Mutating a minibinder against oyster collectin-11

One tyrosine of collectin-11, from the oyster family Ostreidae, offered the starting 89-residue minibinder both a backbone to pair with and a ring to pack against. The binder's second strand ran alongside this tyrosine's strand, with further contacts reaching the target's helices. All structures and binding outcomes here were predicted, not measured.

Target: MAVLAHLQALCQSFGSKLAEPVTQEEVVFLGRETMQIGNNGDYFIGIHDIFLEGEWMYAYSRKPVTLTMPWASGNPDNYHEEDCVEIDSSPQFHGMWGDALCSYPLYYICEYDSSDYIQAPAVIG

Starting binder: MKVLKEEEMRIALFDEEDDLKIIAFNTANSEERQKDIENLSDEEKKEFEKFLKELKKAIEKAMKKNKGKSSKEILKAVKKAVKEFFKKQ

Mutations always refer to the binder. Each variant was built on and compared with the baseline, the best design up to that point.

The first variant, F25Y/T27Q, changed a second-strand phenylalanine lying against target L30, E33, T34, I37 and I109, and a loop threonine touching target Y43. Predicted affinity fell. The binder could not be placed reliably, though a hydroxyl may have suited that largely nonpolar patch poorly.

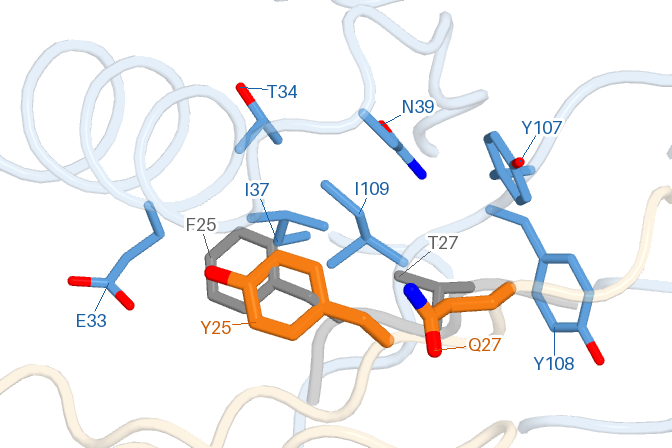
F25Y/T27Q near target T34, I37 and I109, with old side chains gray, new ones orange and target residues blue. These views use one predicted model apiece and draw its polar contacts as dashes; a bond that most other predictions lack is treated as absent in the text.

In L13Y/I22V, the first-strand leucine had only grazed target F29, while the second-strand isoleucine had packed and paired backbones with target Y112. Predicted binding was greatly reduced. No dependable complex emerged to explain why.

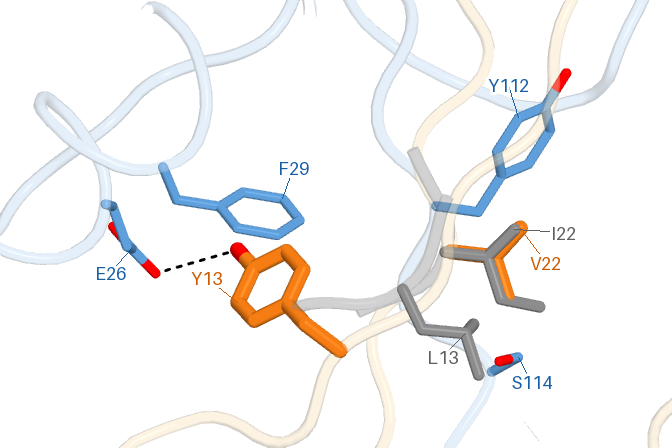
L13Y/I22V with target E26, F29, Y112 and S114.

L4F/I22Q replaced the same isoleucine and a loop leucine resting on target F14. The pair was predicted to weaken binding. Placement was again uncertain, but target Y112 may prefer a nonpolar neighbor.

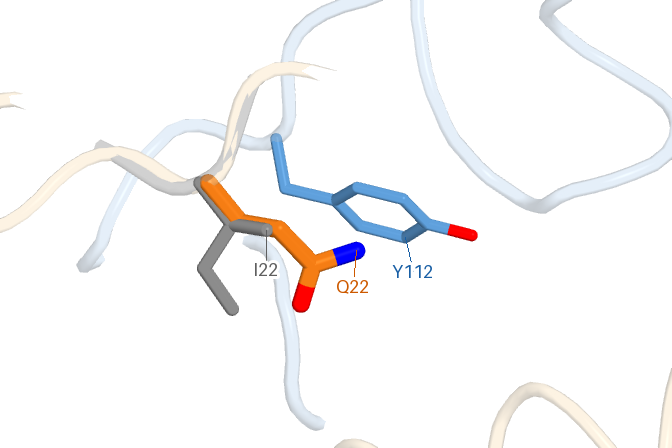
I22Q beside target Y112.

D19G/T27L removed a second-strand aspartate with no consistent partner and the threonine beside target Y43. Predicted affinity rose, making this the baseline. Binder L27 reached target I37 as well as Y43, binder F25 gained contact with that tyrosine, and the glycine brushed target Y117 to Q119. A fuller hydrophobic cluster plausibly helped, although neither mutation was tested alone.

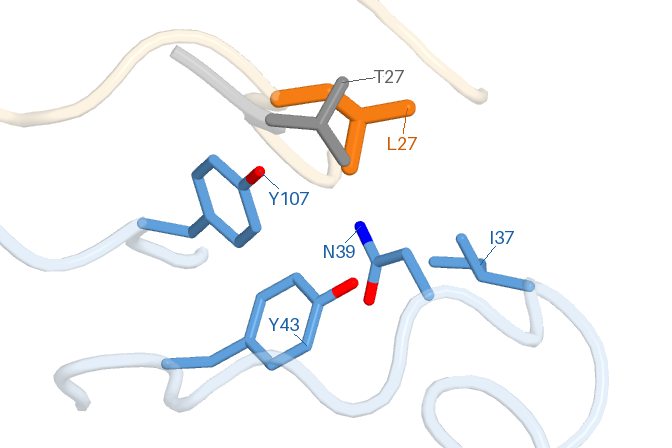
T27L among target I37, N39, Y43 and Y107.

G19L/S30T altered that glycine and a first-helix serine, which hydrogen-bonded to the backbone of target Y104 and L106 and touched target Y108. Predicted affinity fell steeply. With no trustworthy model, crowding of those bonds by threonine's methyl group remained only a guess.

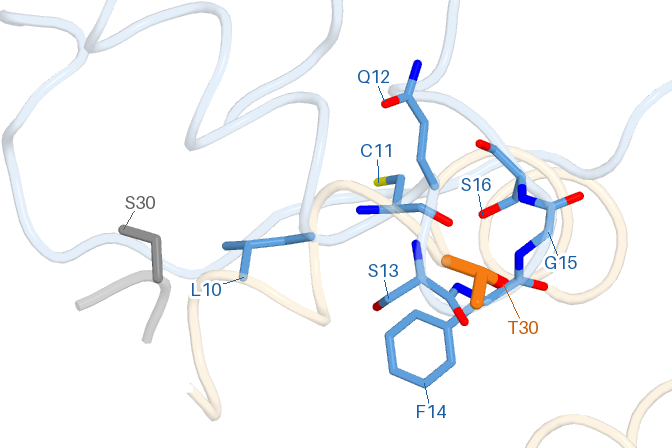
S30T, with the variant laid onto the earlier pose, and target L10 to S16.

Next came K21L/Q34I. The second-strand lysine had formed salt bridges with target E26 and E111, and the first-helix glutamine had touched target H6. Predicted binding was reduced. Leucine still met target E111 and isoleucine kept the histidine contact, but the bridges vanished, probably leaving the acidic patch poorly compensated.

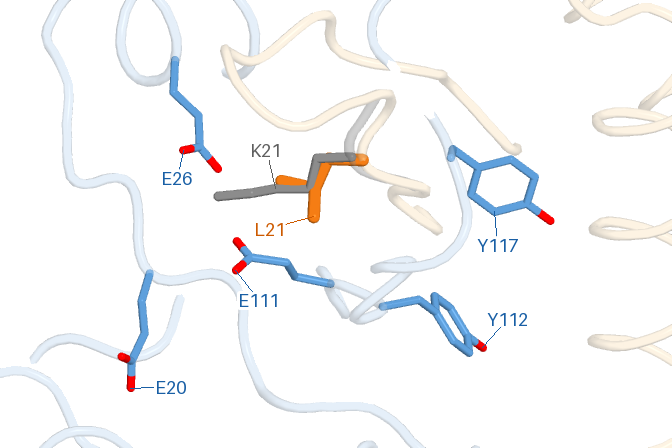
K21L with target E20, E26 and E111.

A24I/L27P changed a second-strand alanine, backbone-paired with target C110, and the leucine on target I37 and Y43. This was predicted to weaken binding severely. Isoleucine preserved the pairing and reached target F14, but proline made only glancing contacts, and binder N26 lost a hydrogen bond to the backbone of target Y108. The rigid proline may have distorted the loop.

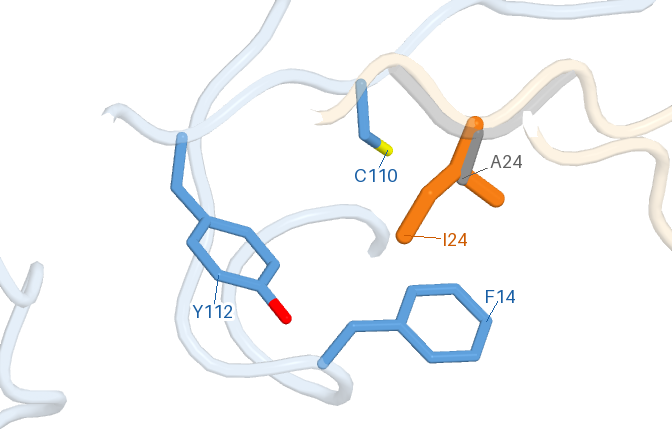
A24I with target F14, C110 and Y112.

I22V/F25A trimmed the isoleucine against target Y112 and Y117 and the phenylalanine against target E33, T34, I37, Y43 and I109. Predicted affinity fell sharply. The binder shifted, its valine pairing with target S114 and its alanine scarcely reaching target I109 and C110. Losing the ring likely removed an anchor for the strand.

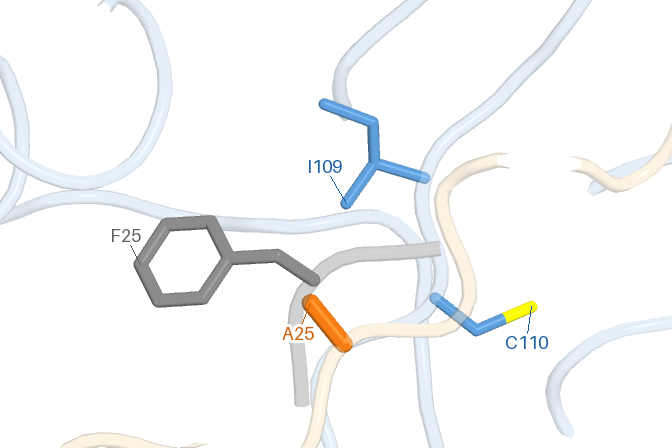
F25A near target I109 and C110, with the old binder laid onto the new pose.

Before R33W/I59L, the first-helix arginine lay against target L10 and hydrogen-bonded to target Y108, while the second-helix isoleucine had no regular partner. The variant showed a large fall in predicted affinity. Leucine reached target Y112 and tryptophan retained target L10, but the hydrogen bond disappeared, and binder I23 left target F29 and L30. Added bulk apparently could not replace these interactions.

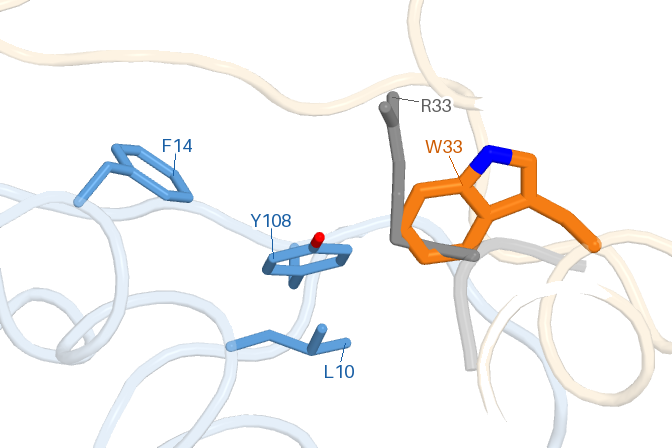
R33W with target L10, F14 and Y108.

F14R/I23K put positive charges in place of a first-strand phenylalanine on target E25, E26 and F29 and a second-strand isoleucine on target F29 and L30. Predicted binding was much reduced. In a shifted pose, arginine touched target E26 and lysine formed a salt bridge with target E111. Despite its nearby acids, this helix face seemed to need nonpolar cover.

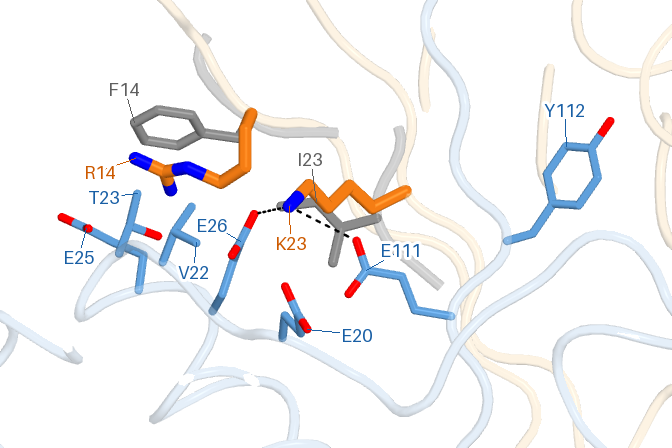
F14R/I23K near target E25, E26 and E111, with the old binder laid onto the new pose.

L20W/Q34H exchanged a second-strand leucine that skimmed target Y117 to Q119 and the glutamine on target H6. Predicted affinity fell. Tryptophan packed against target S114, with backbone hydrogen bonds to it, and histidine touched target H6 and L10. These added contacts did not explain the decline.

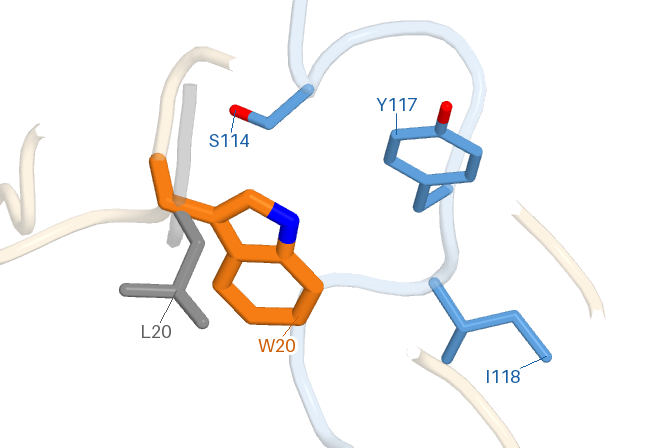
L20W with target S114, Y117 and I118.

L20D/A24P changed the same lightly engaged leucine and the alanine paired with target C110. Together they were predicted to weaken binding greatly. The binder slid, bringing aspartate to target Y117 and proline to target Y112, and binder K21 lost its bridge to target E26. Proline lacks an amide hydrogen, which probably disfavored the original strand pairing.

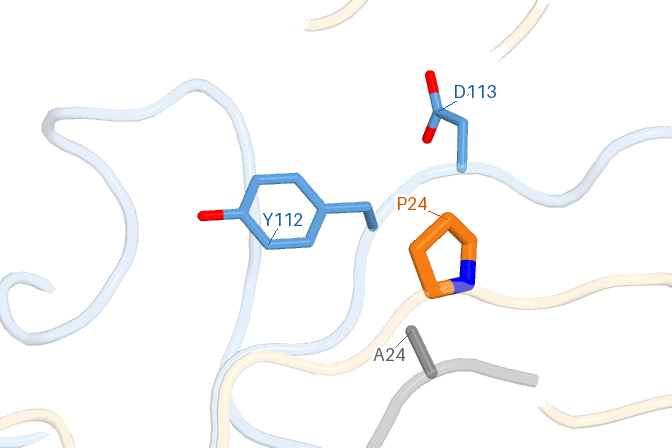
A24P near target Y112 and D113, with the old binder laid onto the new pose.

E17T/Q34V replaced a loop glutamate just within reach of target Q119 and, again, the glutamine on target H6. Predicted binding was reduced. Threonine had no lasting contact, valine kept the histidine, and binder S30 traded packing on target Y108 for target L7. The contacts offered no clear cause, though valine generally suits helices poorly.

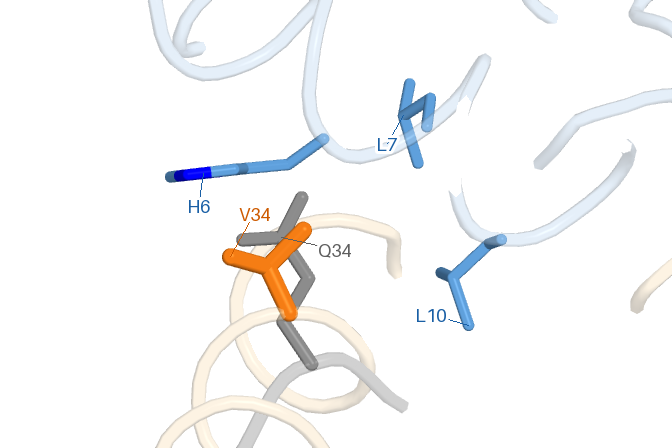
Q34V with target H6, L7 and L10.

E60V/K69R involved a second-helix glutamate and a loop lysine, neither in steady contact with the target in the baseline. Predicted binding improved, and both mutations were carried forward. Valine settled against target Y117, and binder K56 gained a salt bridge with target D116. Replacing an acid with a nonpolar group may have suited this aromatic and acidic stretch, though its effect was not isolated.

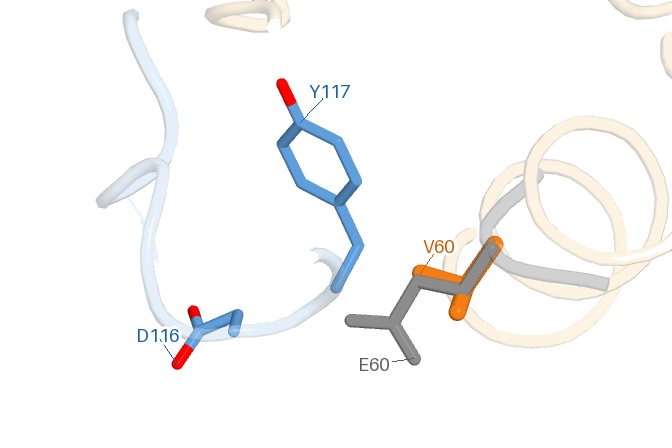
E60V beside target D116 and Y117.

A24I/R69K enlarged the alanine paired with target C110 and returned the noncontacting arginine to lysine. Predicted affinity rose, giving a new baseline. Isoleucine kept the backbone bond and leaned on target Y112, while binder K56 gained a hydrogen bond to the backbone of target G15. A strand-favoring, nonpolar side chain likely helped, suggesting that proline had been the liability in A24I/L27P.

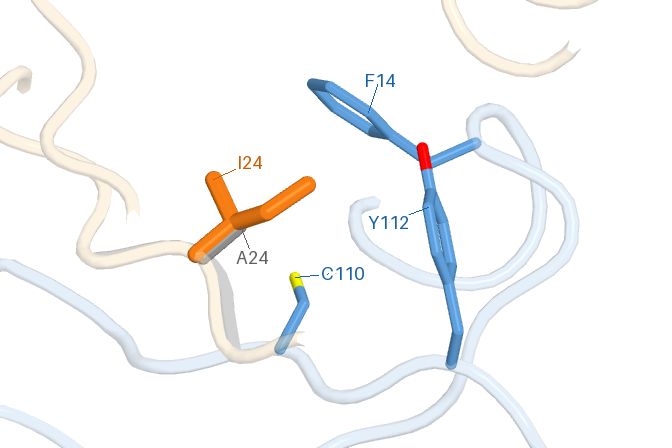
A24I alongside target F14, C110 and Y112.

F14P/K21Y replaced the phenylalanine on target E25, E26 and F29 and the lysine bridging target E26 and E111. Predicted affinity fell a long way. Proline retained only target F29, and tyrosine met target D113. Lost aromatic packing, lost charge pairing and proline's strain on a strand could all have contributed.

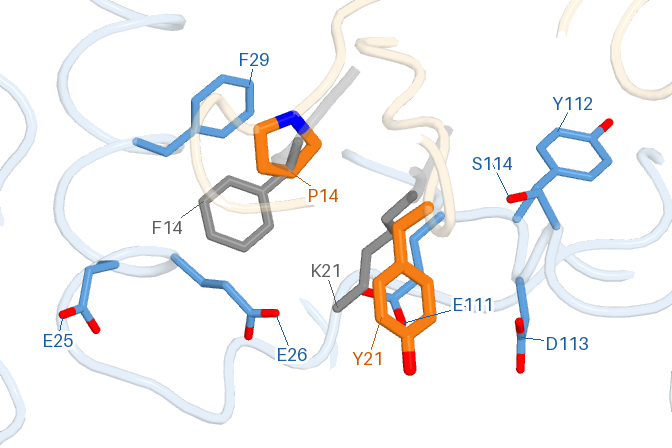
F14P/K21Y with target E26, F29, E111 and D113.

The best design overall carried D19G/A24I/T27L/E60V, and its predicted binding was greatly improved over the start.

Final binder: MKVLKEEEMRIALFDEEDGLKIIIFNLANSEERQKDIENLSDEEKKEFEKFLKELKKAIVKAMKKNKGKSSKEILKAVKKAVKEFFKKQ

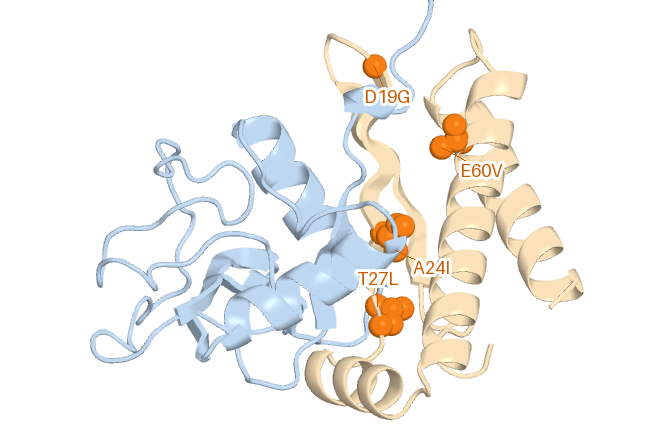
The final complex, with the target pale blue, the binder pale orange and side chains differing from the start as orange spheres.

The predictions favored a binder strand whose positions 22, 24 and 26 paired with the backbone of target Y112, C110 and Y108. Nonpolar side chains surrounded it: binder I22 and I24 on target Y112, binder F14 and I23 around target F29, and binder F25 and L27 over target I37 and Y43. The favored polar anchors were a positive charge at binder position 21 for target E26 and E111, serine at 30 for the backbone of target Y104 and L106, and arginine at 33 for target Y108. Binder G19 and V60 accompanied gains, with less certain roles.

Because mutations came in pairs, individual preferences remained inferences. The predictions argued against proline in the binding strands or adjoining loop, shrinking or charging the hydrophobic anchors, and trading salt bridges or hydrogen bonds for bulk.